The surface this nanobody covers on its target, a bacterial DUF503 domain-containing protein, takes in one face of a helix, a neighbouring strand and nearby loops. It mixes aromatic side chains with several glutamates.

Target sequence: MAKMVILIGKIRVRLPYVHSLKEKRKTVKTLTARIIRHHGASVREVGAQELLQMMEIGFSLTTLSEMEARDMVYRIEQTIWNTIESEGELIKYETQCILPKVREN

Starting nanobody: QVQLVESGGGLVQAGGSLRLSCGASGTTSGIRRMGWYRQASGKQRELVASIFRTGNTNYADSVKGRFTISRDNAKNTVYLQMNSLKPEDTAVYYCKADQSLGGDVDPYWGQGTQVTVSS

The predicted pose of the binder on its target:
């Protein structure tokens, strides 16, 4: 039986070499675009907008099982690390699976 | 806490090879990524290679095809095989582990090991 499992996550990345808001916005845009493109997630910056050397990103996506959601957690983490490489540090990566009740009308 | 111990650095002629090792000890559960960074005198520390617990690897463009990162399945030990070494590879090489516990990701660094490539 197929089950709708919503994966949500929040990440925090430190950007120690960013010295302008322009540089930060470019990095945020690159990371969010890659998560969207590679994984089909909804992605937004959700905090730390005023901090040059910190970004906070929230994401969500639909999966069909807790197993698929767990696999996606690891795939998204690899995308994050491979995007930030030497330029940043992943310092928080929190995820949760939600099993919503979808209302029929 | 995670402790990282590096070994294998030294002086080598251009075109030669070295193999670096990094062993992790202490509370090692939750280590999801290990890797090697290097820092040449007067420059920023840069990623050389990384390996995820899943086995996936990533390399800096400057070392692709020459360096290989690997891990020992039975130990929290990573290796960097460095072939066809060039003088520009001269740097202090640092091992790093990224441990994820309860959503927090904490970095741990080794003491560094010097690699010097003479022409």
């Amino acid at each position: 039986m197929a089950k709708m499992v919503i994966l949500i996550g929040k990440i925090r990345v430190r950007l120690p070499y960013v010295h302008s808001l322009k540089e930060k916005r470019k990095t945020v845009k690159t990371l969010t675009a890659r998560i969207i493109r590679h994984h089909g997630a909804s992605v937004r910056e959700v905090g730390a907008q005023e901090l040059l050397q910190m970004m906070e990103i929230g994401f969500s996506l639909t999966t069909l099982s807790e197993m698929e959601a767990r696999d996606m957690v690891y795939r998204i983490e690899q995308t994050i690390w491979n995007t930030i490489e030497s330029e940043g540090e992943l310092i928080k990566y929190e995820t949760q699976c939600i099993l919503p009740k979808v209302r029929e009308n | 806490q995670v402790q990282l111990v590096e070994s294998g650095g030294g002086l080598v002629q251009a075109g030669g090879s070295l193999r670096l090792s990094c062993g992790a000890s202490g509370t090692t559960s939750g280590i999801r990524r290990m890797g090697w960074y290097r820092q040449a005198s007067g420059k920023q520390r840069e990623l050389v290679a990384s390996i995820f617990r899943t086995g996936n690897t990533n390399y800096a463009d400057s070392v692709k095809g020459r360096f290989t990162i690997s891990r020992d399945n039975a130990k929290n030990t990573v290796y960097l095989q460095m072939n066809s070494l060039k003088p520009e590879d001269t740097a202090v090489y640092y091992c790093k582990a990224d441990q994820s516990l309860g959503g927090d990701v904490d970095p741990y660094w080794g003491q560094g090991t010097q690699v010097t490539v003479s022409s």

The structures and effects here all come from computation, and none is confirmed by experiment. Numbering is sequential along each chain, with no antibody scheme applied. Mutations are always in the binder, and the parent is the best design so far, initially the starting nanobody.

Set against the parent, K96P is predicted to bind far worse. K96 in CDR3 forms a salt bridge with target E89, and the variant has no reliable placement. Proline removes the charge and constrains the backbone, and either could be responsible.

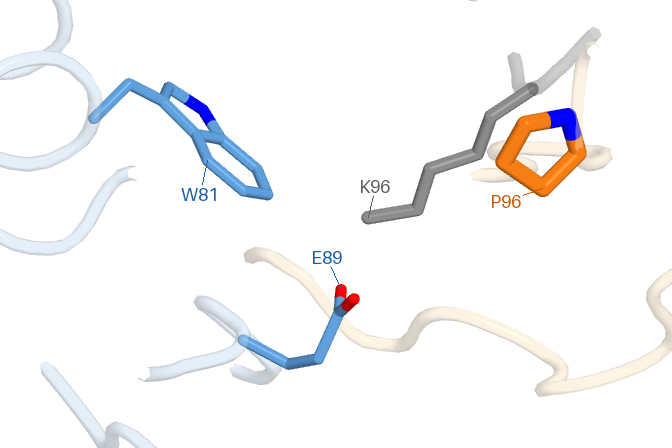
K96P overlaid on the parent's pose near target W81 and E89, with the old side chain gray, the new one orange and target residues blue. Throughout, dashed lines are the polar contacts of just the one model drawn; only those that persist from model to model count as bonds in the text.

Next is R33M/V105F, modelled as a much looser binder. R33 in CDR1 rests against target W81, while V105 in CDR3 nestles against target L90, I91 and K92 and pairs backbones with I91. Phenylalanine may crowd that strand, but without a trustworthy complex the cause stays open.

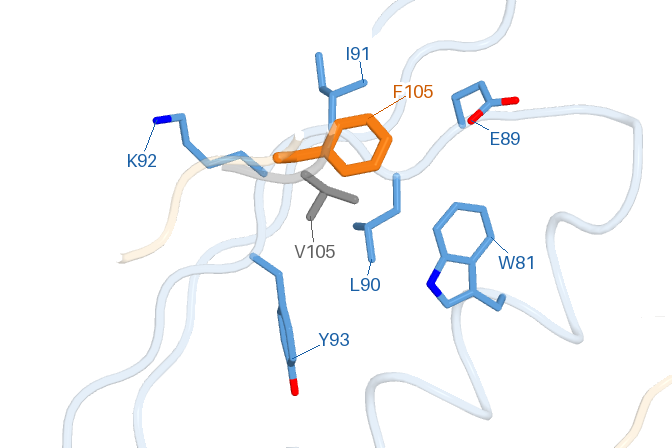
V105F overlaid on the parent's pose, beside target W81 and E89 to Y93.

With F52L, the nanobody is expected to bind far less readily. F52 in CDR2 lies against target Q78 and W81, whereas leucine keeps only Q78. This suggests that the tryptophan needs a broad aromatic partner.

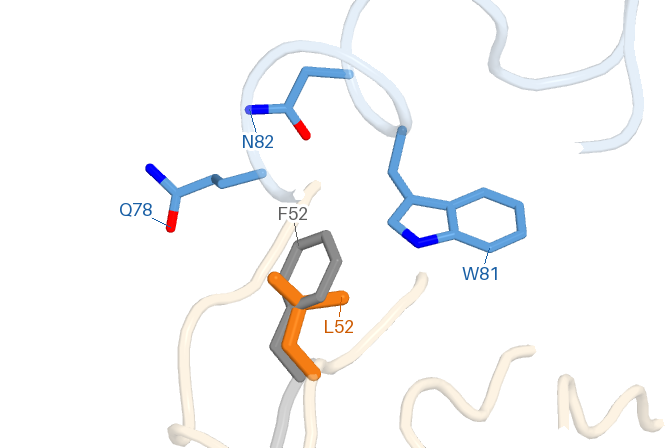
F52L with target Q78, W81 and N82.

Taking on F52S/N58R would bring a large predicted loss of binding. Serine removes the ring that meets W81, and arginine replaces the CDR2 asparagine touching target N82. No dependable pose emerges, and the missing ring alone could account for that.

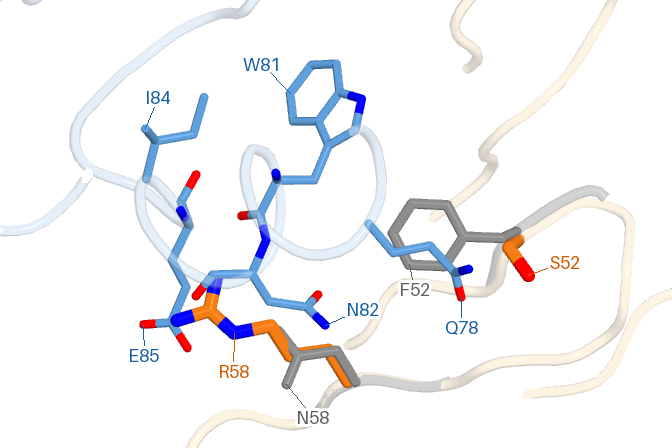
F52S/N58R overlaid on the parent's pose, near target Q78, W81, N82 and E85.

Compared with the parent, N58L/G103V is far inferior in computed binding. Leucine puts a nonpolar group beside N82, and valine may strain CDR3 where G103 makes a backbone hydrogen bond with target Y93. The complex is too uncertain to separate these effects.

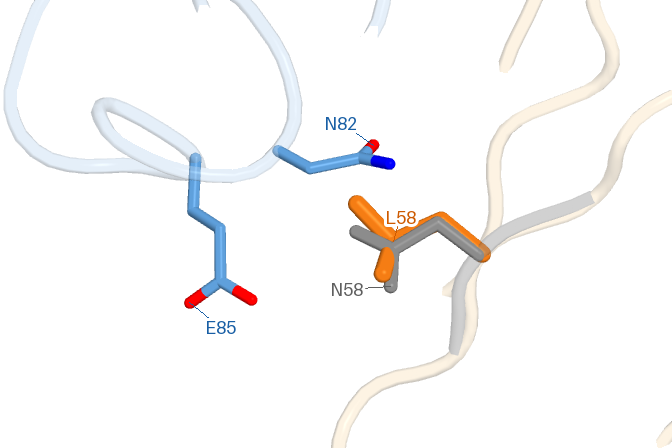
N58L overlaid on the parent's pose, near target N82 and E85.

For F52S/D104Q, the prediction is a much weaker binder. The ring at 52 goes, along with the charge that lets D104 in CDR3 form a salt bridge with target K92. The variant cannot be placed reliably, and the cost of D104Q itself is unknown.

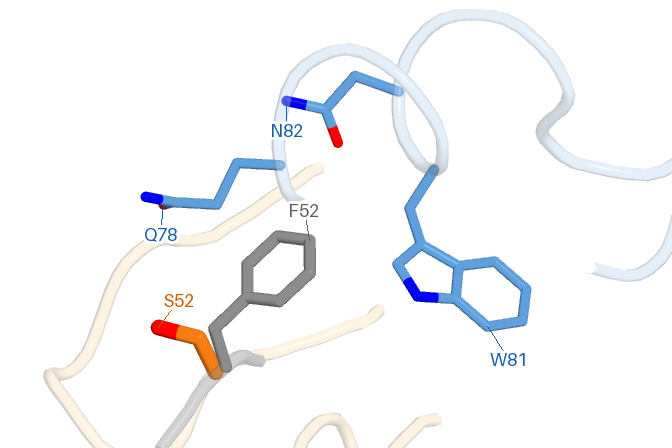
F52S overlaid on the parent's pose, near target Q78, W81 and N82.

Carrying R53I/K96H, the binder should engage the target far less readily, according to the model. Isoleucine cannot replace the hydrogen bond from R53 in CDR2 to target Y74, and the shorter, mostly neutral histidine is probably a poor partner for E89. No credible pose is found.

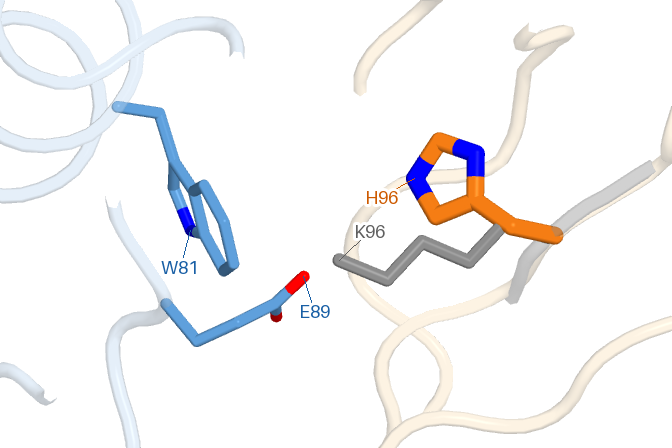
K96H overlaid on the parent's pose, near target W81 and E89.

Introducing T54Y/G103S would sharply reduce predicted binding. T54 in CDR2 only grazes target Q78, and G103 pairs with the Y93 backbone. The placement is unreliable, so both a crowding tyrosine and the loss of glycine's flexibility remain possible causes.

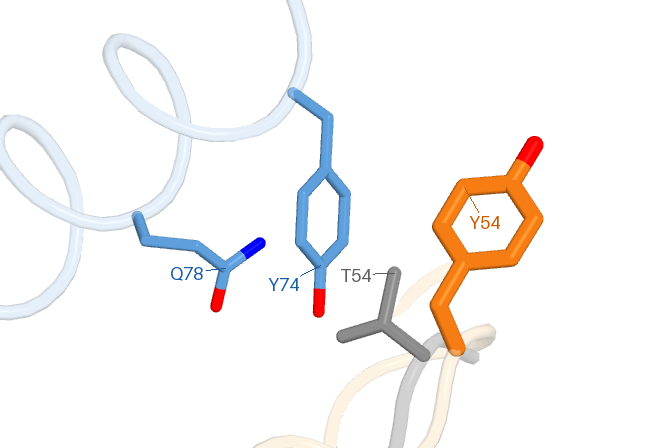
T54Y with target Y74 and Q78.

Against the parent, S100L is predicted to bind worse. S100 in CDR3 has no lasting contact, while leucine reaches target Y93. Binder R33 and S50 pick up target E85, but the K96 salt bridge to E89 disappears, as does the backbone hydrogen bond from framework L47 to target S86. Those losses may outweigh the gains.

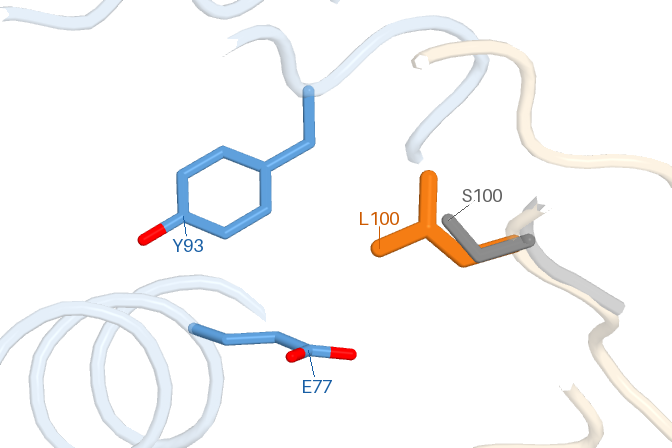
S100L with target E77 and Y93.

The pair T54D/S100L is modelled as a tighter binder and becomes the parent. D54 hydrogen bonds to Q78, L100 again meets Y93, and this time the K96 and L47 bonds survive. Binder R32 also settles against target E77 and W81, and F52 reaches N82. Since S100L alone loses ground, T54D makes the difference in this background, plausibly by securing CDR2 to the helix.

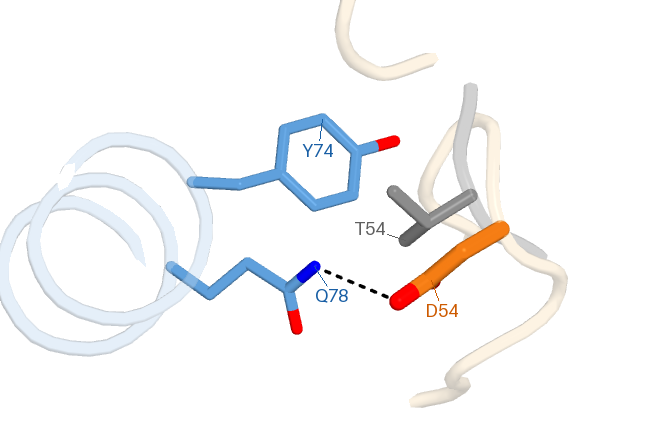
T54D with target Y74 and Q78.

With R32Y, the nanobody is expected to bind much less readily. R32 in CDR1 lies across target Y74, E77 and W81 and forms a salt bridge with E77. Tyrosine yields no convincing complex, perhaps because its rigid ring fits poorly there.

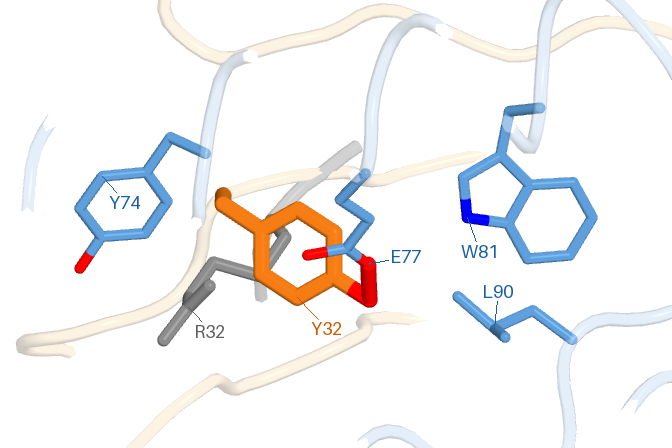
R32Y with target Y74, E77, W81 and L90.

Switching to R32T would improve predicted binding, and this mutation is carried forward. Threonine gives up the salt bridge and the W81 contact, but sits against E77 and hydrogen bonds to it. Evidently a compact polar partner can serve E77 without a positive charge.

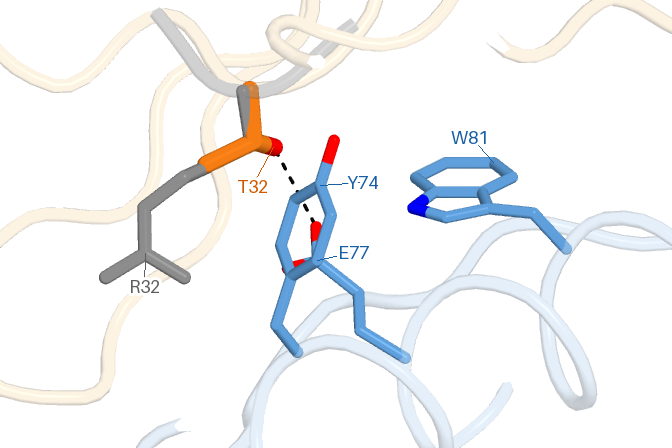
R32T with target Y74, E77 and W81.

Set beside this parent, F52L/D98R is far inferior in modelled binding and has no reliable pose. D98 in CDR3 touches W81 and sits near the like-charged E89, so arginine looks sensible. But F52L is already costly alone in the starting design, leaving arginine's own effect unclear.

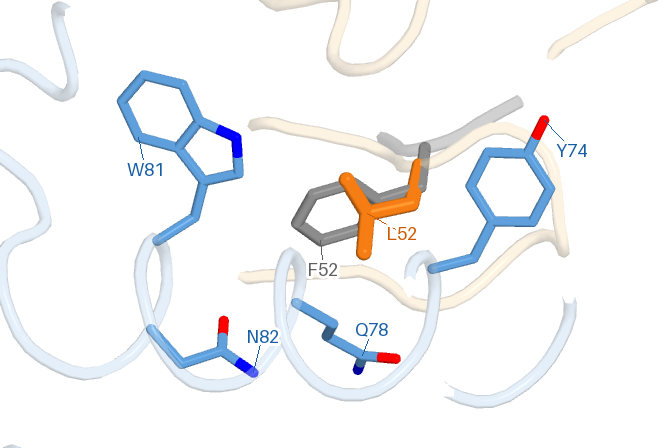
F52L with target Y74, Q78, W81 and N82.

For D98N/D106T, the prediction is a tighter binder, and it takes over as parent. N98 keeps the W81 contact and replaces the repulsion from E89 with a hydrogen bond. Position 106 in CDR3 makes no persistent contact either way, and the CDR2 contacts with Y74 rearrange. N98 is the likelier contributor, though it is not tested alone.

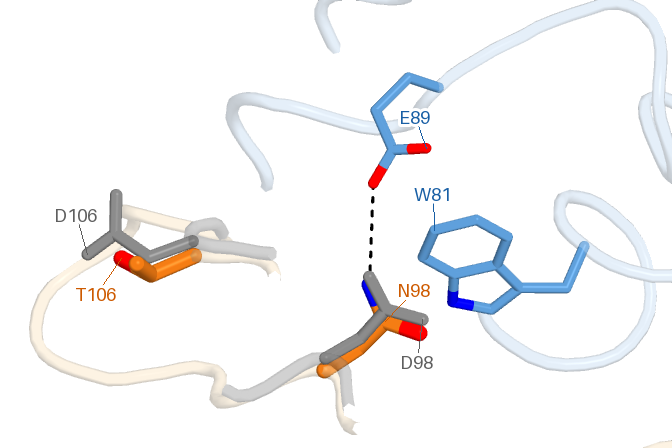
D98N/D106T with target W81 and E89.

Bearing T32F/R33K, the binder is expected to bind far less readily. F32 touches E77 and W81 but cannot hydrogen bond to E77, while K33 keeps W81 and adds a salt bridge to E85. The R53 side-chain bond to Y74 and the L47 bond to S86 are lost. This fits a ring being unsuitable at 32, though K33 may contribute.

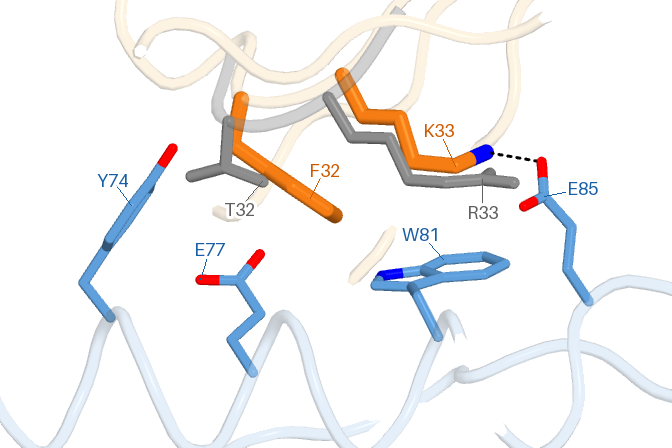
T32F/R33K with target Y74, E77, W81 and E85.

Adopting R33Y/R53L would mean a large drop in computed binding. Y33 still meets W81, but L53 merely brushes Y74, where arginine both lies against the ring and hydrogen bonds. The N98 bond to E89 and the L47 bond to S86 also go, suggesting a disturbance beyond the mutated sites.

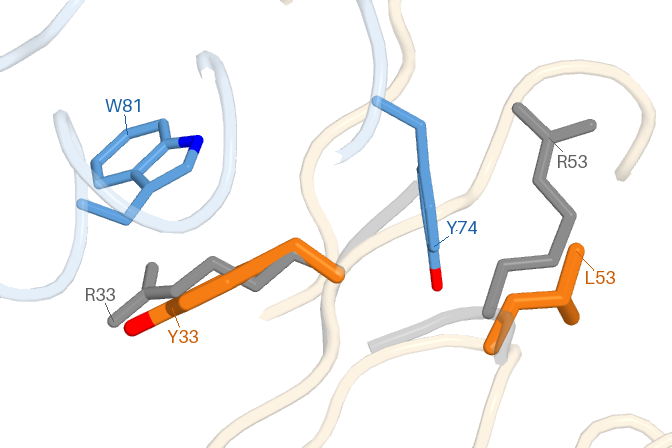
R33Y/R53L with target Y74 and W81.

Relative to the parent, R53L/N98H is predicted to bind worse. H98 preserves the W81 contact and E89 hydrogen bond, but L53 loses hold of Y74. Framework Q44 also leaves target Y17, and L47 leaves E85 and S86. The lost arginine is the more obvious suspect.

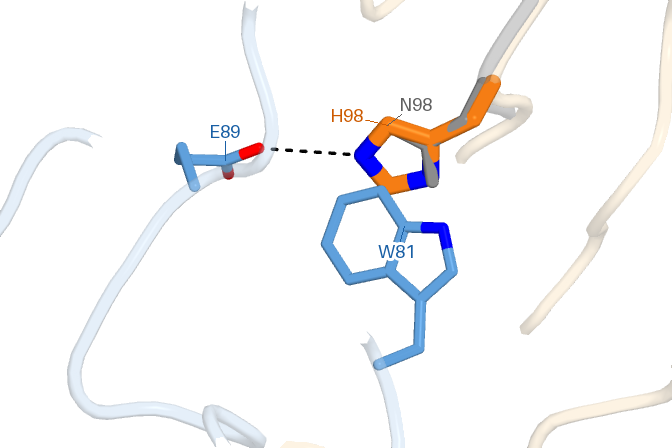
N98H with target W81 and E89.

With D54S/N98G, the model gives a much looser binder. S54 still hydrogen bonds to Q78, whereas G98 gives up both W81 and E89. Binder F52 and N58 slip off N82, and L47 loses S86. The missing side chain at 98 probably matters most.

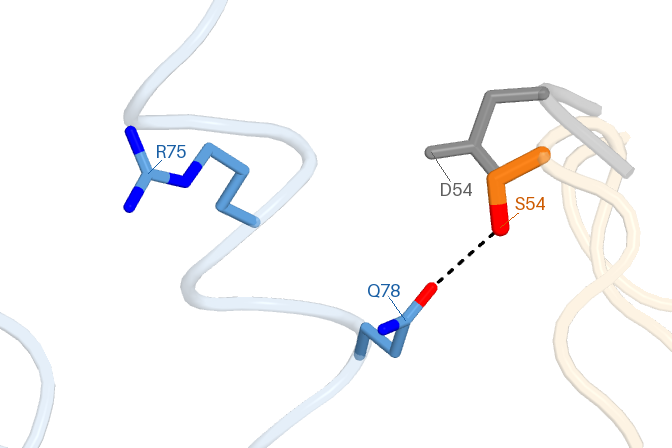
D54S with target R75 and Q78.

The best design overall is R32T/T54D/D98N/S100L/D106T, which has a confidently modelled interface and is predicted to bind far better than the start.

Final nanobody: QVQLVESGGGLVQAGGSLRLSCGASGTTSGITRMGWYRQASGKQRELVASIFRDGNTNYADSVKGRFTISRDNAKNTVYLQMNSLKPEDTAVYYCKANQLLGGDVTPYWGQGTQVTVSS

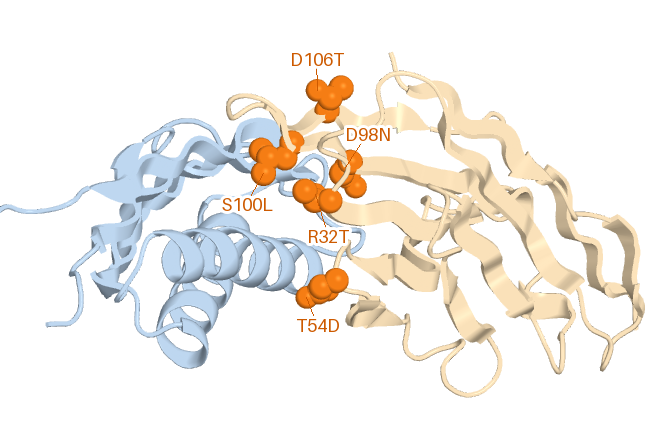
The final complex, with the target pale blue, the binder pale orange and side chains that differ from the start as orange spheres.

Along the target helix, the predictions favor an aromatic ring at binder position 52 against W81, Q78 and N82, and a small hydrogen-bonding residue at 32 for E77. They also favor aspartate at 54 for Q78, paired with leucine at 100 against Y93. R33 against W81, R53 on Y74 and N58 by N82 are worth keeping, though they are only changed in combinations.

Along the strand, the favored partners for E89 are lysine at 96 and a neutral amide at 98 that also touches W81. G103 and V105 supply backbone pairing with Y93 and I91, while D104 balances K92.

The predictions argue against rings at 32, a smaller side chain at 52, proline at 96 and, less certainly, hydrophobic replacements at 53 or glycine at 98. A new salt bridge to E85 is no sure sign of progress either: each design that gains one also loses the L47 bond to S86 and is predicted to bind worse.